# Shaping a minibinder against a DUF4440 protein

The starting design is a 67-residue minibinder that lays its first strand alongside a strand of its target, a DUF4440 domain-containing protein from Algoriphagus. All structures and binding outcomes here come from computation, and none is measured.

Target sequence: MKQCIRNLILGFTLLLGIATQQSNAQLSEEQYKVLSSMYDGTSVELFEYTIEAKLWSKFLNSKDLDFYKIATCYFFDDDFMIASQEVEAKLWGARSKRLEKKKLPDAIELIESYELASVRITEPVIVGKYAFVFQEAEDNQFLFILIKEDNIWSWQCYLQLYQEPFVDPSIR

Starting binder: MDLEDVYYTAVFRGDPDPDDPDHTSAYVFYFDEDGDLLEETEVSVPAGLPPAAPAALISEYVFRFER

In silico complex, binder last:
């Protein structure tokens, strides 16, 4: 009797472990719609894996940037501030995922090498009608924000970060 | 405004130009290193311009990247 209970618990635990590993390897259909809208009509050499959300946390934690306040004024939508806060809460779950060429616009070329790709992105974070995509392009960093209206994604704004030229030489 | 004081640039999609349907406005906000707003301006860009182009394409239309 007790041995049968142990075997059931072990079997149940293994099944849960296997199921959770198989369920989250790919971007959703909606995330591909965001990317298709973002890159429609654009030829891009894109890294074949999404990058991890660590780049997001550094950007989103900046106290000196009033971008989200200005964006709220332009959208006239208090839900944007809630959406931006939920994006930060989701940073923990974002893992690198392989992009599928067949689900992307034809003009996008997927590049195997991290260093040789001219563009790298995070997976889209979708909160309500808003989508957030972080993009590295050459030495520039962008946060793109898209909105879904009438069942169609379209870009609304982006924030470009300049690389700061004054880095203390002694730190290198 | 001195361009060398700009550390961050935000670009927002504006409204279509009622006199030229092939163009729309874009609102550009320039911030210093502390995140304080230096200046805002409005520029005209092609209405179909996708946001996915790296800074080079979008900067060409807002005339800031290629200096």
């Amino acid at each position: 009797m007790k041995q049968c209970i142990r075997n059931l618990i072990l079997g149940f635990t293994l099944l849960l472990g296997i199921a959770t590993q198989q369920s989250n390897a790919q971007l959703s259909e909606e995330q591909y719609k965001v990317l298709s809208s973002m890159y429609d009509g654009t030829s891009v050499e894109l890294f074949e894996y999404t990058i991890e959300a660590k780049l997001w946390s550094k950007f989103l934690n900046s106290k000196d940037l009033d971008f989200y306040k200005i964006a709220t004024c332009y959208f006239f939508d208090d839900d944007f501030m809630i959406a931006s806060q939920e994006v930060e809460a989701k940073l923990w779950g974002a893992r690198s995922k392989r992009l599928e060429k067949k689900k992307l616009p034809d003009a996008i070329e997927l590049i195997e090498s991290y260093e040789l790709a001219s563009v790298r992105i995070t997976e889209p974070v979708i909160v309500g009608k808003y989508a957030f995509v972080f993009q590295e392009a050459e030495d520039n960093q962008f946060l793109f924000i898209l909105i879904k209206e009438d069942n169609i994604w379209s870009w609304q704004c982006y924030l470009q970060l300049y690389q700061e030229p004054f880095v203390d030489p002694s730190i290198r | 405004m001195d361009l060398e004081d700009v550390y961050y640039t935000a670009v927002f999609r504006g409204d279509p130009d009622p006199d030229d349907p092939d163009h729309t406005s874009a609102y550009v906000f320039y911030f210093d290193e502390d995140g304080d707003l230096l200046e805002e301006t409005e520029v005209s860009v092609p209405a179909g311009l996708p946001p996915a182009a790296p800074a080079a394409l979008i900067s060409e239309y807002v005339f800031r990247f290629e200096r």

Binder Y7, T9, V11 and R13 form backbone hydrogen bonds with target Y162, Q160, Y158 and Q156, respectively. Binder A10 and F12 rest against target F67, while the binder's helix meets target M38, Y39, F142 and W155. Each mutant is built on, and compared with, the best design so far, called the template.

## V11P+L49M

What does V11P+L49M do?

Predicted affinity falls sharply, and no reliable bound arrangement emerges. Binder V11 pairs with the backbone of target Y158, whereas loop residue L49 has no lasting contact. Proline lacks an amide hydrogen and probably disrupts the pairing, though its effect is not isolated.

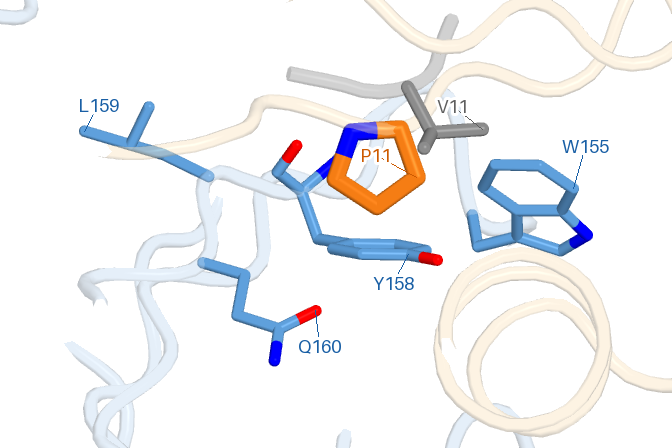
V11P laid onto the template's pose near target Y158 and L159, with the old side chain gray, the new one orange and target residues blue. In every panel, a dashed line is a polar contact in that particular model; the text counts only contacts that most of the models share.

## A10W+F31R

How does A10W+F31R fare?

It is predicted to bind far worse and cannot be placed with confidence. In the template, strand residues A10 and F31 touch target F67 and I70, respectively. Tryptophan may crowd this nonpolar patch, and arginine may bring an unpartnered charge into it.

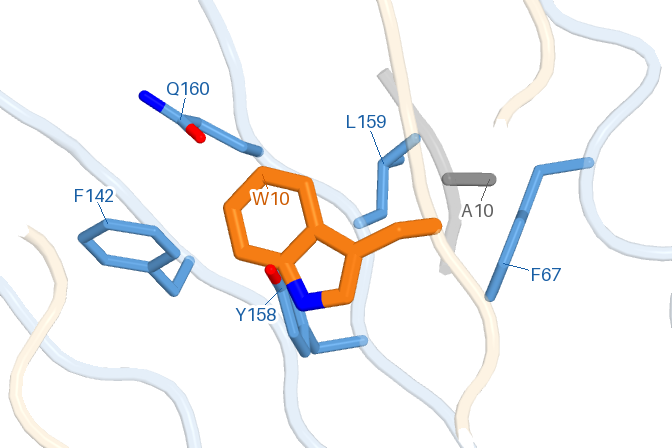
A10W laid onto the template's pose, near target F67, Y158 and L159.

## T9I

What follows from T9I?

Predicted affinity rises, and this mutant becomes the template. Binder position 9 keeps its backbone bond to target Q160 but trades a hydrogen bond to target Y162 for packing. Isoleucine suits strands, and its larger nonpolar surface plausibly fits the tyrosine ring. Binder F12 also leaves target I70 and Y74 and gains F75.

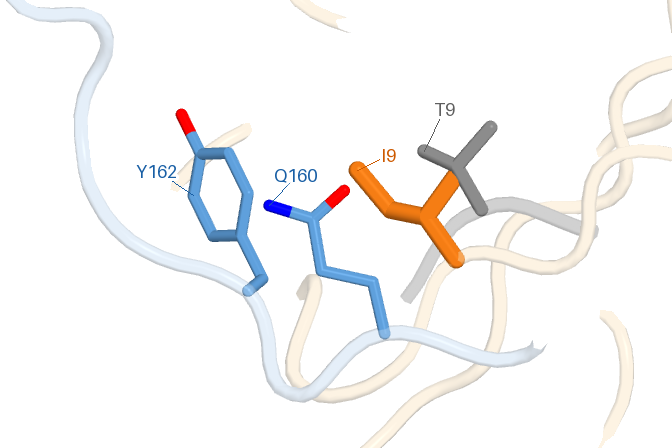
T9I beside target Q160 and Y162.

## Y8F+F12E

Where does Y8F+F12E lead?

The predicted effect is negative. The binder shifts, with F8 retaining target L161 and exchanging F59 for I70. Binder E12 meets only target C73, where phenylalanine reaches F67, A71, F75 and C157. A carboxylate may suit that nonpolar surface poorly, but losing the hydroxyl of binder Y8 could also matter.

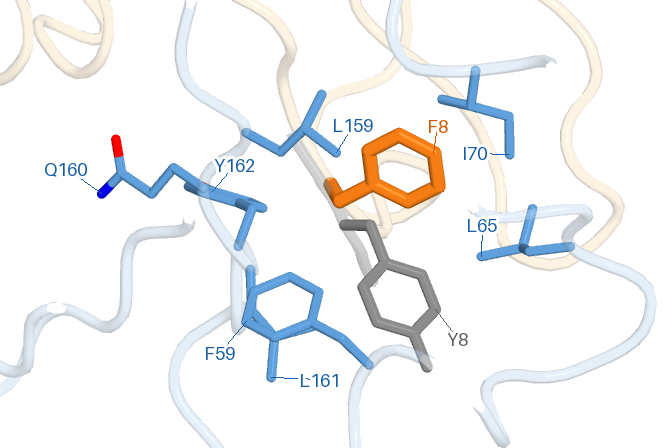
Y8F among target F59, I70 and L161.

## Y7H+A10V+P51V

What happens with Y7H+A10V+P51V?

The mutant is predicted to bind better, so all three substitutions carry forward. In a shifted pose, helix residue V51 adds target Y39, T42 and Q135 to the M38 and W155 that proline touches. Binder V10 moves from target F67 to C157, while binder H7 and I9 lose their backbone pairing. Broader helix contact may outweigh that loss.

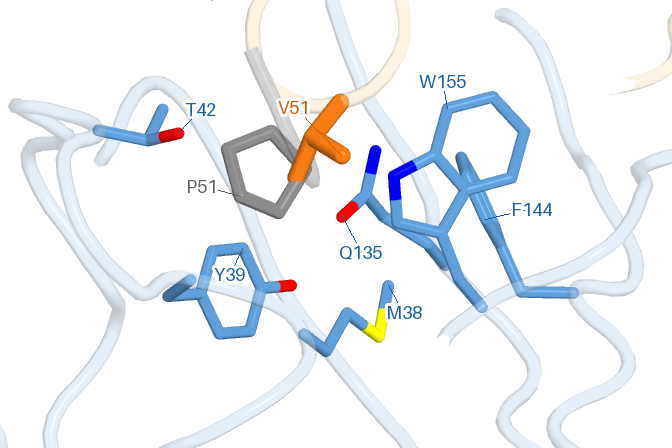
P51V near target M38, Y39, T42 and W155, with the old binder laid onto the new pose.

## L3F+R13A+A55Y

How does the design respond to L3F+R13A+A55Y?

Predicted affinity is much lower, with no dependable pose. Template R13 lies against target W155 and Q156, and A55 against target N140 and F142, while L3 only grazes target F166. Stripping the arginine side chain or crowding the helix face with tyrosine could each be responsible.

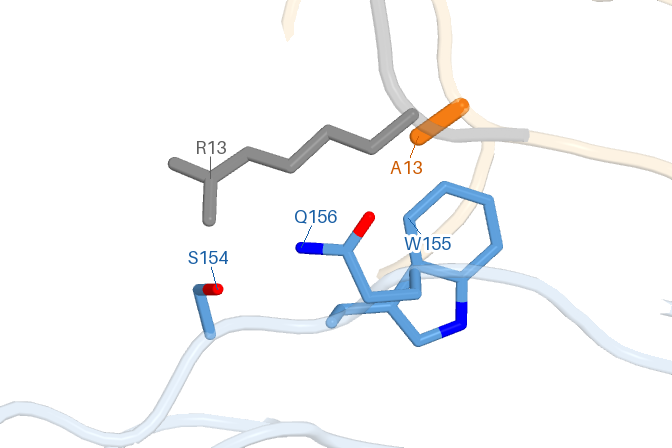
R13A beside target S154, W155 and Q156.

## G35A+D36I+L37T

What comes of the loop substitutions G35A+D36I+L37T?

They are predicted to impair binding. Binder position 35 trades faint contact with target I70 and Y74 for F67, position 37 loses its light touch on target Y74, and position 36 stays unengaged. The pose moves, and binder P50 and V51 lose target W155, perhaps because the loop changes shape.

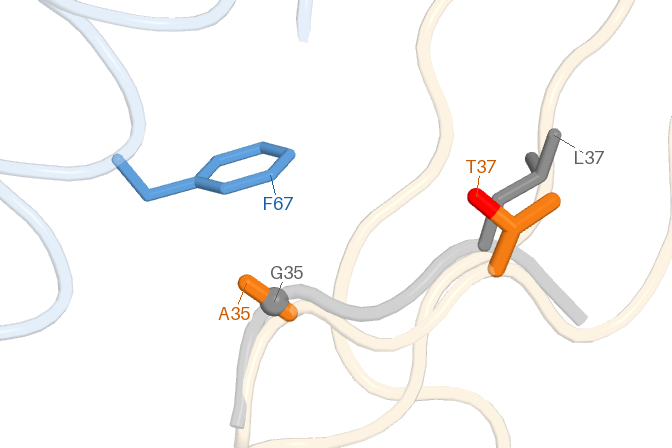
G35A+L37T near target F67, with the old binder laid onto the new pose.

## F12R+V51E+I58V

What is the effect of F12R+V51E+I58V?

Predicted affinity falls steeply. As the binder shifts, E51 hydrogen-bonds to the backbone of target W155 but loses M38, Y39, T42 and Q135. Binder R12 loses target F76, and V58 loses target Q160. Charge on the helix's nonpolar face is one plausible cause.

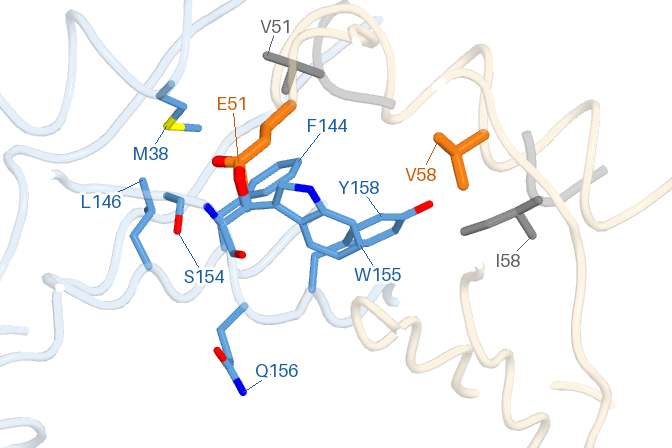
V51E+I58V among target M38, F144, W155 and Y158.

## R13K+G48D

How does R13K+G48D compare with the template?

It is predicted to bind worse. Binder K13 keeps the backbone bond to target Q156 but no longer nestles against it, and loop position 48 loses a glancing contact with target T42. The pose also shifts. Lysine preserves charge but may not replace arginine's broad, flat tip.

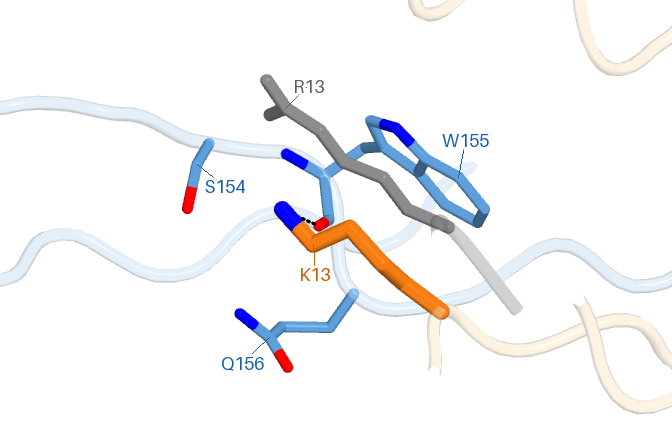
R13K next to target S154, W155 and Q156.

## F12L+P50R

What does F12L+P50R bring?

Predicted affinity is lower. Binder L12 keeps target F75 and C157 but loses F76. Binder R50 only brushes target T42, where proline leans on target W155, and the pose moves. Either lost contact could contribute.

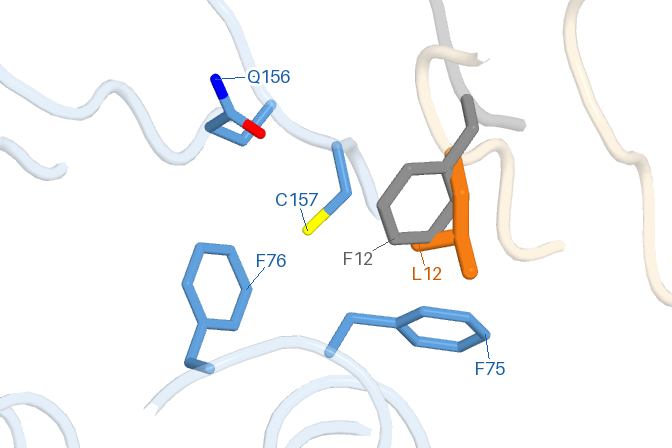
F12L near target F75, F76 and C157.

## R13S+E66W

How does R13S+E66W turn out?

The predicted effect is strongly negative. Binder S13 hydrogen-bonds to the backbone of target W155 and Q156 but loses packing against Q156 in a shifted pose. Binder W66 removes a like-charge approach to target D168 yet finds no stable partner. Any relief seems outweighed, possibly by the shorter side chain at position 13.

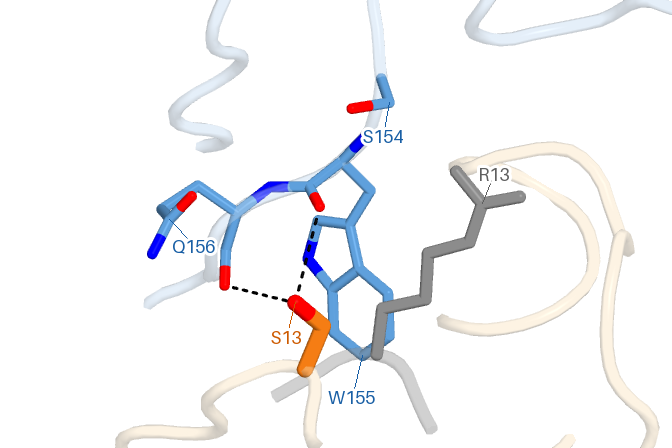
R13S alongside target S154, W155 and Q156.

## S59E

What does S59E do alone?

Predicted affinity falls. Neither serine nor glutamate at this helix position steadily touches the target, so local contacts do not explain the result.

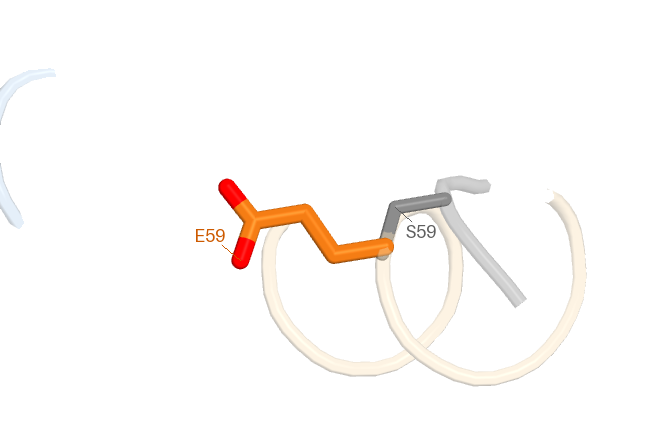
S59E, with no target residue close enough to draw.

## F12K+P50G

Where does F12K+P50G take the design?

Predicted affinity is higher, making this the template. Binder K12 only skims target F75 and C157, where phenylalanine sits closely, but G50 exchanges contact with target W155 for a backbone bond to D40. The pose shifts, and binder H7 pairs with target Y162. Glycine's flexibility may permit this arrangement, though neither substitution is tested alone.

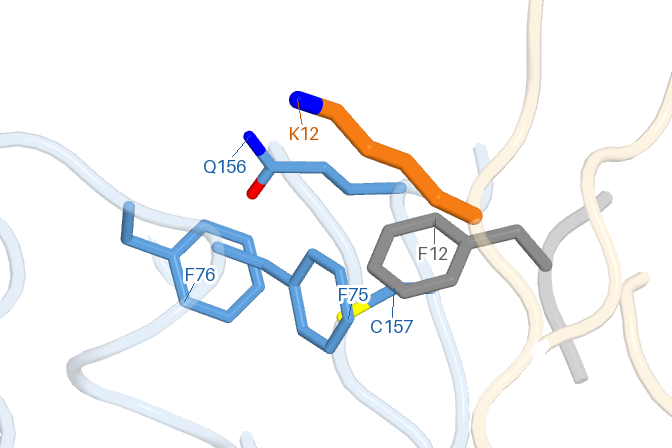
F12K near target F75, F76 and C157.

## R13K+S59E

What results from R13K+S59E?

The pair is predicted to impair binding severely. Binder K13 loses arginine's hydrogen bond to the backbone of target W155, and E59 loses serine's faint contact with target Q160. The binder moves and its G50 parts from target D40, which may add to the cost.

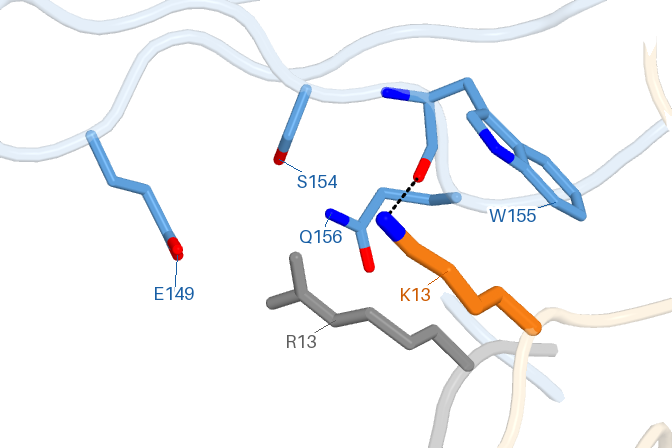
R13K among target E149, W155 and Q156.

## L3F+I58V

How does L3F+I58V perform?

This mutant is predicted to bind worse. Before and after, binder loop position 3 just grazes target Y162, and helix position 58 just grazes target Y158. The contacts offer no explanation.

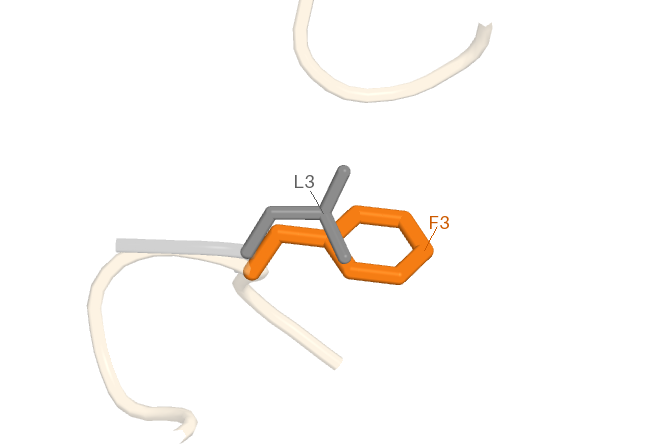
L3F, with no target residue near enough to show.

## P54V+S59E

What happens with P54V+S59E in the helix?

The predicted effect is positive, and both substitutions are kept. Binder V54 retains contact with target W155, while position 59 goes from brushing target Q160 to hydrogen-bonding with N140. Binder R13 gains a salt bridge to target E149. Replacing proline may adjust the helix so that glutamate finds a partner it lacks in the earlier mutants.

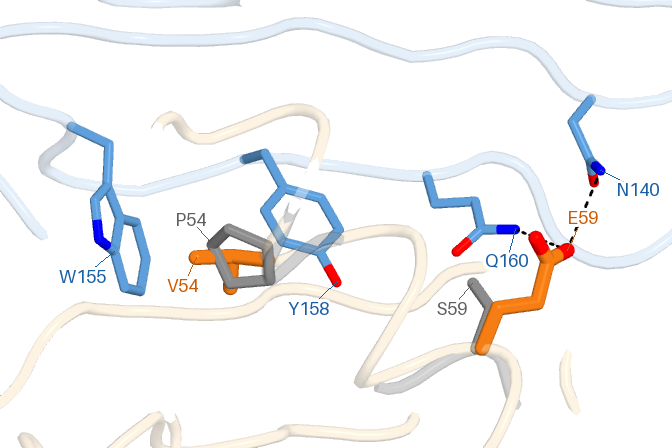
P54V+S59E near target N140, W155 and Q160.

## The resulting design

The best design carries Y7H+T9I+A10V+F12K+P50G+P51V+P54V+S59E. It is predicted to bind far better than the start, with a confidently modelled interface.

Final binder: MDLEDVHYIVVKRGDPDPDDPDHTSAYVFYFDEDGDLLEETEVSVPAGLGVAAVAALIEEYVFRFER

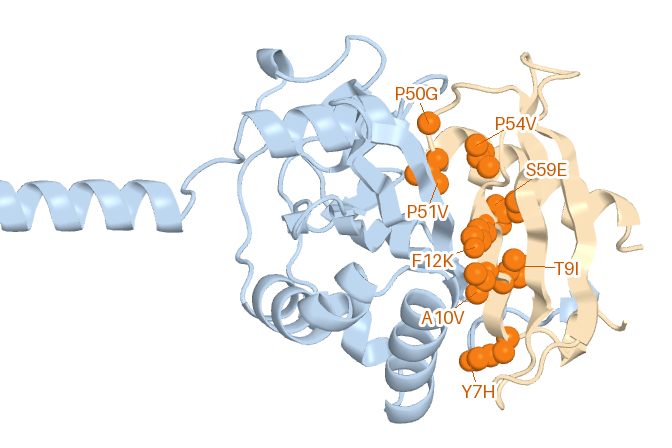
The whole final complex, with the target pale blue, the binder pale orange and side chains that differ from the start as orange spheres.

## What does this target want from a binder?

The predictions favor a strand whose positions 7, 9, 11 and 13 pair with the backbone of target Y162, Q160, Y158 and Q156. Branched nonpolar side chains suit binder positions 9 to 11, although only T9I is shown to help alone. Arginine is favored at 13, where it can reach target W155 and E149. Every mutant replacing it is predicted to bind worse, though each carries other substitutions.

On the helix side, the predictions favor glycine at 50 and compact nonpolar residues at 51, 54 and 55, facing target M38, F142, F144, W155 and Y158. Binder K12 and E59 appear useful in combination, and neither has a demonstrated benefit alone.

The predictions argue against proline within the pairing strand, bulky aromatics at binder 10 or 55, and arginine at 31 or glutamate at 51, all inferred from mutants with several substitutions.